Side-chain edits to a minibinder against a Chloroflexota protein

The binder covers a surface of strands, loops and helices, rich in aromatic and aliphatic side chains, on a pyridoxamine 5'-phosphate oxidase N-terminal domain-containing protein from Chloroflexota. All structures and binding effects described here, however plausible, are computed rather than measured.

Target sequence: MGYLSKAQANRLLGEPIISFLTTINSDGSPHTSPVWHLLNEDNSHIWVATSKTTVKARNLRMDQRVSLVSAADRFPQPWVQVNGAACIKEPMDIDDIVSRLAYHYLGSEQAPIYIREILGNIEFVLVDINPKKILAFDGEE

Starting binder, 63 residues: MSEEERREILDSAISEVLAKMAAVYAEVIANKGDEERVKALRKEYSELYKELFDLVKQDPYIH

This is the structural model for those sequences.
Amino acid sequence: MGYLSKAQANRLLGEPIISFLTTINSDGSPHTSPVWHLLNEDNSHIWVATSKTTVKARNLRMDQRVSLVSAADRFPQPWVQVNGAACIKEPMDIDDIVSRLAYHYLGSEQAPIYIREILGNIEFVLVDINPKKILAFDGEE
Amino acid sequence: MSEEERREILDSAISEVLAKMAAVYAEVIANKGDEERVKALRKEYSELYKELFDLVKQDPYIH
């Protein structure tokens, strides 16, 4: 198994693939759940939108440590592991961020339908991930 | 059905699909060099990934 370059890792993190986010429970055990993510404009932060009432949102208010794994939907299966710290934020433009996520993952036909169903029903917060360590692998072998 | 029960069912369904995807990946590794078998396994993996995607779409915000 070889390593990806930083540019290759950023390209993989820019794909609309399912990621798995791990947060720390109050008892120190891990909690892992699937998420959609975006890279911010300069690729320095990873953004996840979640309901303010989720376990991941609660956990991050108490302990900022996170791990995120993104793996390609193909073979060979390149993958990226991100370790870092996350803040919960309530930006004024959270609805725009949620819409960008929906378009990224669902495309122009399905995203408006999904957005109409969720934006009125879920109070979103931003999980703003600051990467500290990134390991990226080509998935060969 | 309670929200907790719905979440448990969805988590179980996601776990089952992930286990099937892991099994397909293991078969790809075991059949390296058999191009026809690998092609069929990639198709099977792609179909499982679509199923995973649809499950995650249902409940990405409750966890």
């Amino acid at each position: 198994m070889g390593y990806l370059s930083k540019a290759q890792a950023n390209r993989l993190l820019g794909e609309p693939i399912i990621s798995f986010l791990t947060t720390i429970n109050s008892d120190g055990s891990p909690h892992t759940s699937p998420v959609w993510h975006l890279l911010n404009e300069d690729n320095s932060h990873i953004w996840v939108a979640t309901s303010k009432t989720t376990v991941k949102a609660r956990n991050l208010r108490m302990d900022q440590r996170v791990s995120l794994v993104s793996a390609a939907d193909r073979f060979p299966q390149p993958w990226v592991q991100v370790n870092g710290a996350a803040c919960i934020k309530e930006p004024m433009d959270i609805d725009d961020i949620v819409s960008r996520l929906a378009y990224h993952y669902l495309g122009s036909e399905q995203a408006p339908i999904y957005i109409r169903e969720i934006l009125g029903n879920i109070e979103f917060v931003l999980v703003d991930i600051n990467p500290k360590k990134i390991l990226a692998f080509d998935g060969e072998e | 059905m309670s929200e907790e029960e719905r979440r448990e069912i969805l988590d179980s369904a996601i776990s089952e699909v992930l286990a099937k995807m892991a099994a397909v990946y293991a078969e790809v590794i075991a059949n390296k060099g058999d191009e026809e078998r690998v092609k069929a396994l990639r198709k099977e993996y792609s179909e499982l990934y679509k199923e995973l995607f649809d499950l995650v779409k249902q409940d990405p915000y409750i966890h």

The binder has two helices, and the second supplies most of the starting contacts. Each step edits the current lead, initially the starting binder, and is compared with it.

Step 1 makes D59Y and Y61A late in helix 2, where D59 has no stable partner and Y61 lies against target A49, T50, Y114 and F124. Predicted binding is weaker. Y59 reaches target S33 and P34, while A61 meets only target I122, so the new ring may not repay the loss of the old one.

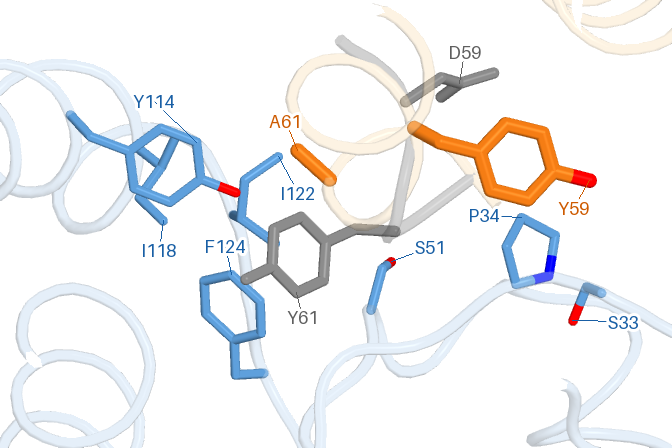
Y61A and D59Y near target S33, P34, Y114 and I122, with old side chains gray, new ones orange and target residues blue. Dashes in these pictures mark polar contacts in a single prediction; the description keeps to bonds found in a majority of the models.

Step 2 combines Y25H, K32A and Y45F. Both tyrosines, one on each helix, touch target F75; Y45 also hydrogen-bonds to target Q77, and loop residue K32 grazes target E141. The set is predicted to be severely damaging. No reliable pose emerges, but a looser hold around target F75 and Q77 is a possible cause.

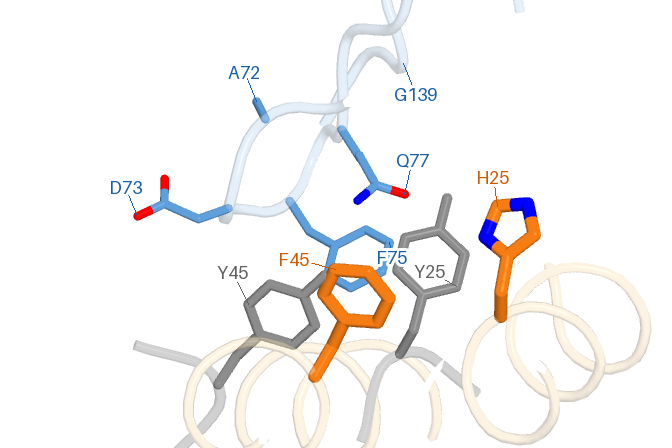
Y45F and Y25H near target D73, F75 and Q77.

Step 3 introduces Y49A, K57W, Y61T and I62T. Y49 hydrogen-bonds to the target I18 backbone, K57 and Y61 both touch target Y114, and I62 skims target T54. Predicted binding is far weaker. The binder cannot be placed with confidence, perhaps because two interface rings vanish together.

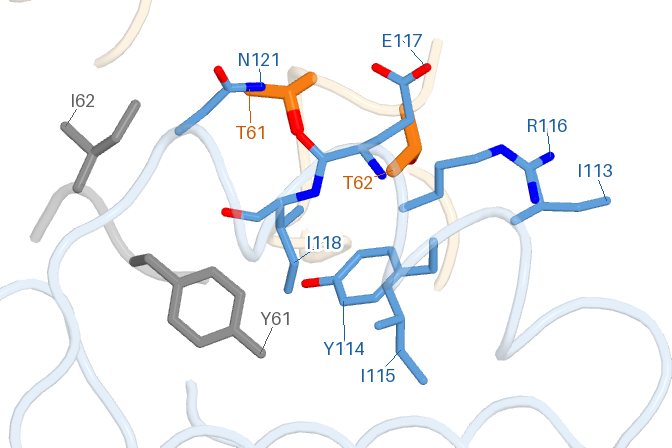
Y61T and I62T, overlaid on the earlier pose, near target Y114, E117 and I118.

Step 4 pairs D11E, at a helix 1 position without lasting contacts, with Y61A, which removes the ring beside target Y114 and F124. The pair is expected to enhance affinity and becomes the current lead. The A61 backbone hydrogen-bonds to target T50 and S51, binder P60 settles against target Y114, I118 and I122, and E11 stays free. A small residue may let the helix end approach more closely, although step 1 suggests that this depends on its neighbours.

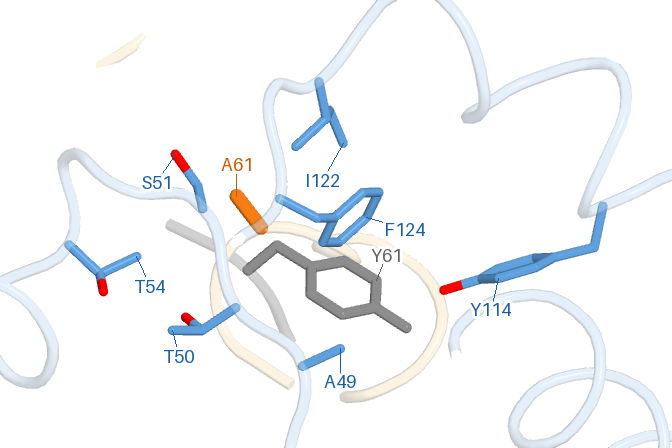
Y61A near target T50, S51 and Y114.

Step 5 makes Y25F, Y45F and F53K. The tyrosines contact target F75 and Q77, and F53 sits among target I18, Y105 and L106. The edits are expected to reduce affinity sharply. No dependable pose results; burying a charge in a hydrophobic patch is a likely cost, as is losing the Y45 hydroxyl.

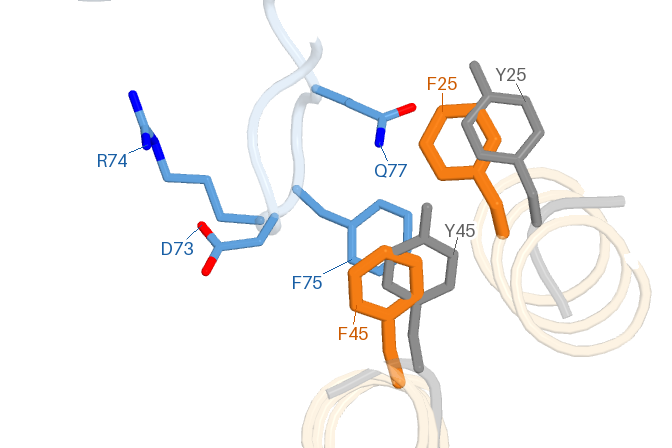
Y45F and Y25F beside target F75 and Q77.

Step 6 combines Y25F, D59Y and P60L. Beforehand, Y25 touches target F75 and Q77, D59 is unengaged, and P60 rests on target Y114, I118 and I122. Predicted binding is much stronger, and this variant becomes the current lead. The pose shifts: F25 keeps target F75, Y59 covers target P34, L60 meets target V35 and W36, and K57 and A61 gain contacts with target Y114, though hydrogen bonds from R42 and A61 disappear. Leucine suits a helix better than proline and may help Y59 fit as it does not in step 1, but no edit is isolated.

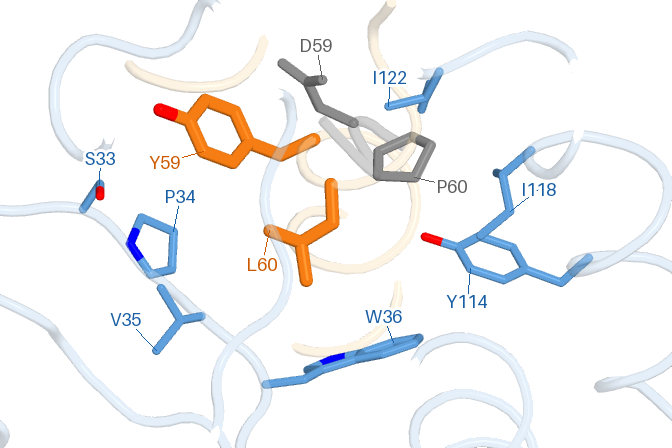
P60L and D59Y near target P34, V35 and W36.

Step 7 applies L60P, A61Y and H63N. L60 contacts target V35 and W36, A61 contacts target Y114, and terminal H63 brushes target N121 and I122. The combination is predicted to be highly damaging. P60 now hydrogen-bonds to target T50, Y61 lies on target I118 and I122, and N63 bonds to target V55 and K56. These contacts apparently cannot replace the leucine's packing.

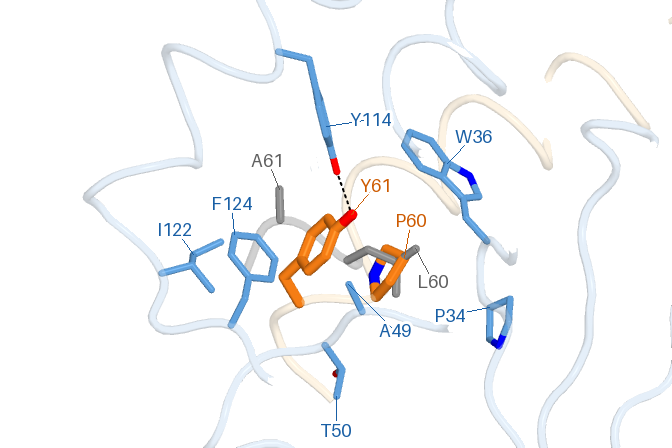
A61Y and L60P near target W36, T50 and Y114, with the old binder overlaid on the new pose.

Step 8 introduces F25Y, V28D, Y45R and F53V. The first three positions surround target F75, while F53 touches target I18, Y105 and L106. Predicted binding is far weaker, with no trustworthy pose. Charges probably suit the target's phenyl ring poorly, and valine may be too short to replace F53.

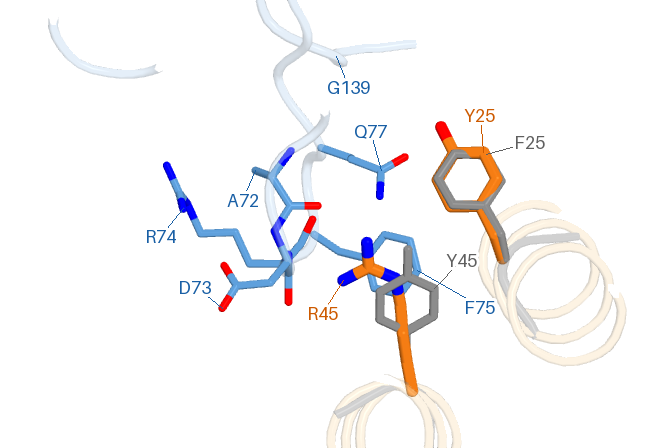
Y45R and F25Y, overlaid on the earlier pose, near target D73, F75 and Q77.

Step 9 makes E3K and M21R in helix 1 and R42K and S46H in helix 2. R42 grazes target F75, and the others lack steady partners. The set is predicted to be advantageous and becomes the current lead. R21 forms a salt bridge and H46 a hydrogen bond with target D73, K42 leans on target F75, and K3 just reaches target T53. Binder H63 also gains target E117. Pairing the target's aspartate plausibly helps, although the four contributions cannot be separated.

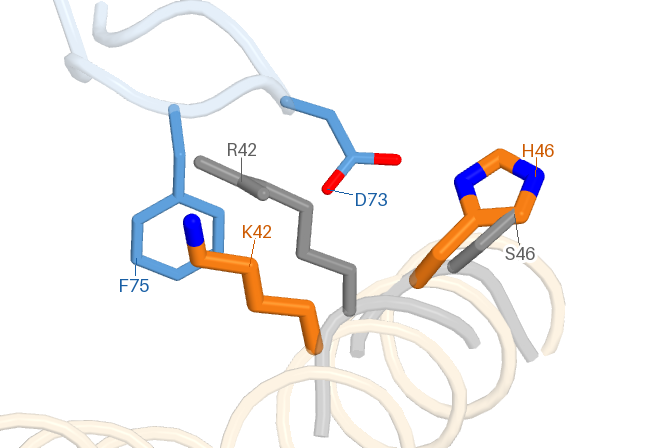
R42K and S46H beside target D73 and F75.

Step 10 combines F25G, V56E, K57R and A61L. F25 touches target F75, V56 target I18 and P34, K57 target W36, L106 and Y114, and A61 target Y114. The edits are expected to reduce affinity greatly. G25 scarcely reaches its partner, E56 keeps only target P34, R57 keeps only target L106, and L61 stays on target Y114. Lost packing and a carboxylate on a nonpolar surface are likely causes.

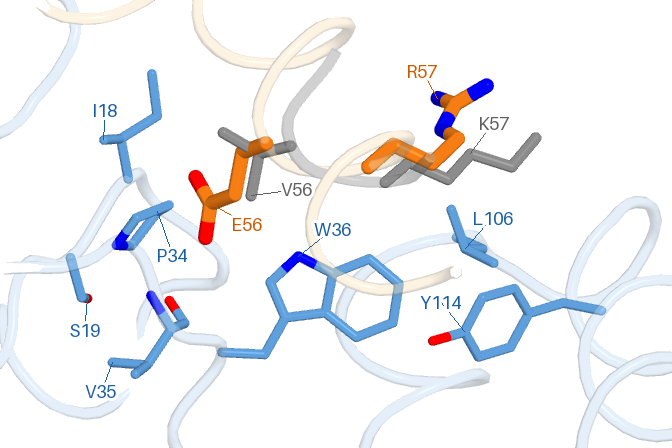
V56E and K57R near target I18, P34, W36 and L106.

Step 11 pairs F53Y with V56M. F53 nestles among target I18, W36, Y105 and L106, with V56 one turn away on target I18 and P34. Predicted binding is much weaker. Y53 retains only target Y105, while M56 spreads onto target V35 and W36 and binder L60 loses target V35. The site may have little room for either a hydroxyl or a longer chain.

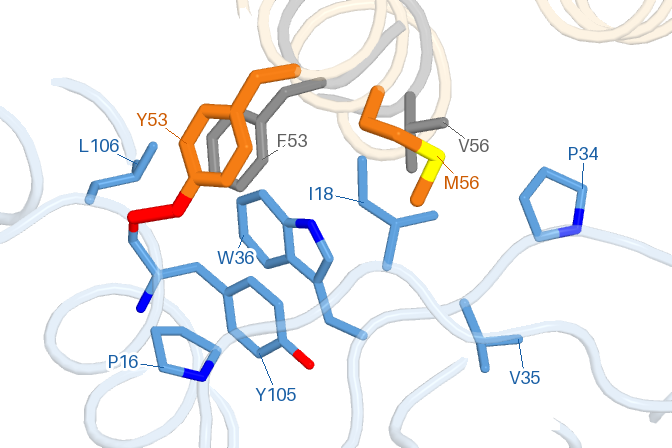
F53Y and V56M near target I18, V35, W36 and Y105.

Step 12 makes Y49H and L60Y. Y49 lies against target I18 and D73, hydrogen-bonding to the former's backbone, and L60 covers target V35 and W36. The pair is predicted to be strongly damaging. Y60 keeps that packing and adds hydrogen bonds to the target backbone. H49, however, leaves target I18 and bonds to target D73, which loses binder R21 and H46. Disruption of this polar network may outweigh the new bonds.

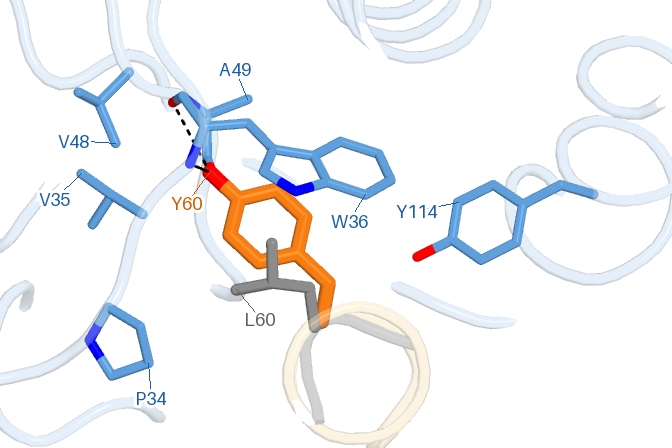
L60Y near target V35, W36 and A49.

Step 13 applies R21E and Y49Q, replacing the salt bridge partner of target D73 and the ring on target I18 and D73. The edits are expected to reduce affinity. E21 finds no stable contact, Q49 touches only target D73, and binder H46 loses its hydrogen bond. Charge repulsion and the missing link to target I18 could both contribute.

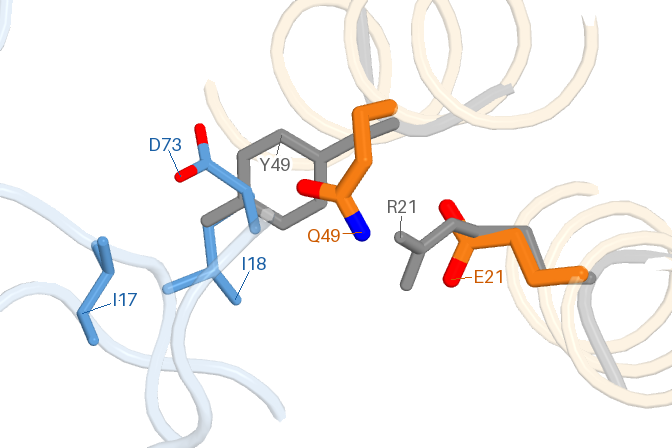
Y49Q and R21E near target I17, I18 and D73.

Step 14 introduces V56L and Y59L. Both old residues rest on target P34, and V56 also on target I18. Predicted binding is far weaker. L59 disengages, and L56 adds target V35 while binder L60 loses it. As in step 11, a larger residue at position 56 may crowd its neighbour, though the lost ring could matter as much.

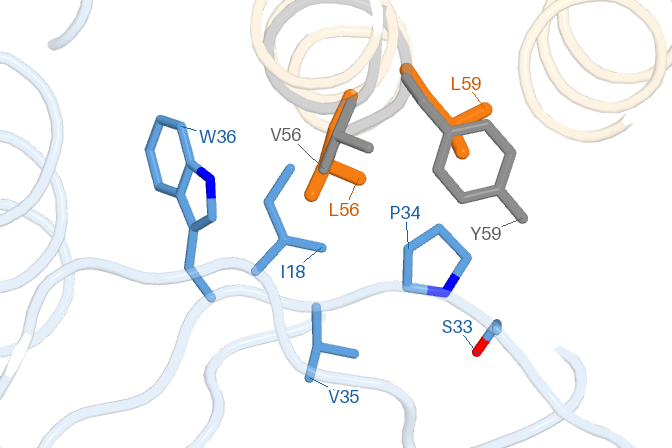
V56L and Y59L near target I18, P34 and V35.

Step 15 combines K57I, Y59D and A61E. K57 runs along target W36, L106 and Y114, Y59 covers target P34, and A61 abuts target Y114. The set is predicted to be very damaging. The binder's placement becomes uncertain, possibly because two acidic groups replace residues that faced nonpolar surface.

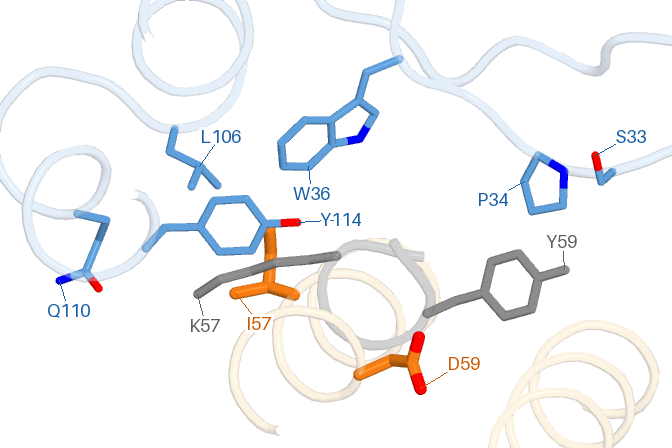
K57I and Y59D, overlaid on the earlier pose, near target P34, W36 and Y114.

Step 16 makes L52T, K57V, Y59M and H63N. L52 touches target I18, K57 and Y59 have the contacts just described, and H63 meets target E117, N121 and I122. These edits are expected to reduce affinity substantially. T52 only grazes target I18, V57 misses target L106 and the hydrogen bond to target Y114, M59 keeps target P34, and N63 moves to target T54. Short, beta-branched residues probably lack reach and also favor helices less.

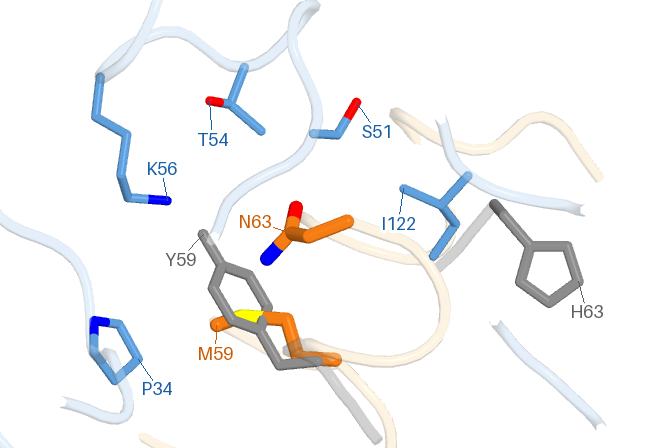
H63N and Y59M near target P34, T54 and I122, with the old binder overlaid on the new pose.

Step 17 introduces K42W, F53L, K57Y and I62Q. K42 lies on target F75, F53 and K57 share target W36 and L106, and I62 skims target I122. Predicted binding is much weaker. W42 and Q62 inherit the old contacts, but L53 keeps only target I18, Y57 loses target W36, and binder Y45 leaves target F75. Leucine may underfill its site while tryptophan displaces Y45.

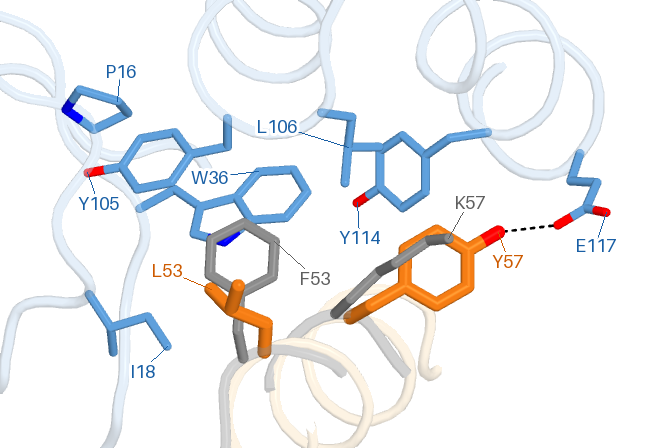
K57Y and F53L near target I18, W36, L106 and Y114.

The best design overall comes from step 9 and carries E3K, D11E, M21R, Y25F, R42K, S46H, D59Y, P60L and Y61A. Its interface is modelled with confidence, and its predicted binding is far stronger than that of the starting binder.

Final sequence: MSKEERREILESAISEVLAKRAAVFAEVIANKGDEERVKALKKEYHELYKELFDLVKQYLAIH

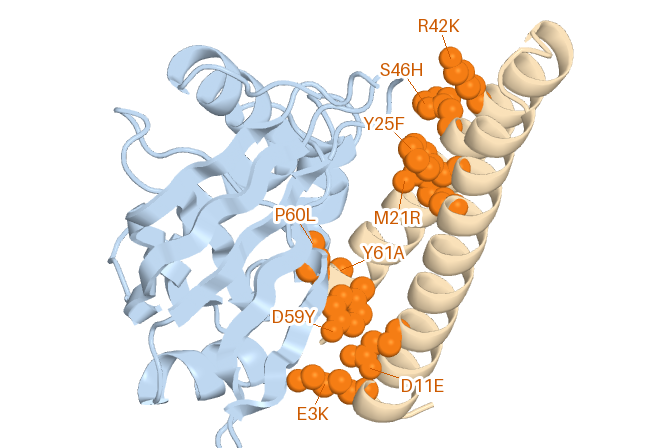
The final complex, with the target pale blue, the binder pale orange and side chains that differ from the start as orange spheres.

Because every step changes several residues, preferences at single positions remain inferences. The predictions favor a hydrophobic face on binder helix 2: phenylalanine at 53 against target I18, W36, Y105 and L106, compact valine at 56, and lysine's long chain at 57. At the helix end they favor tyrosine at 59 on target P34 together with leucine at 60 on target V35 and W36, followed by alanine. They also favor surrounding target F75 with binder F25, V28, K42 and Y45, keeping the hydrogen bonds from Y45 to target Q77 and from Y49 to the target I18 backbone, and offering target D73 a cation at 21 and a hydrogen-bond donor at 46. They disfavor combinations that put acidic residues at binder positions 21, 28, 56, 59 or 61, enlarge 56, restore proline at 60, or replace Y45, Y49, F53 or K57.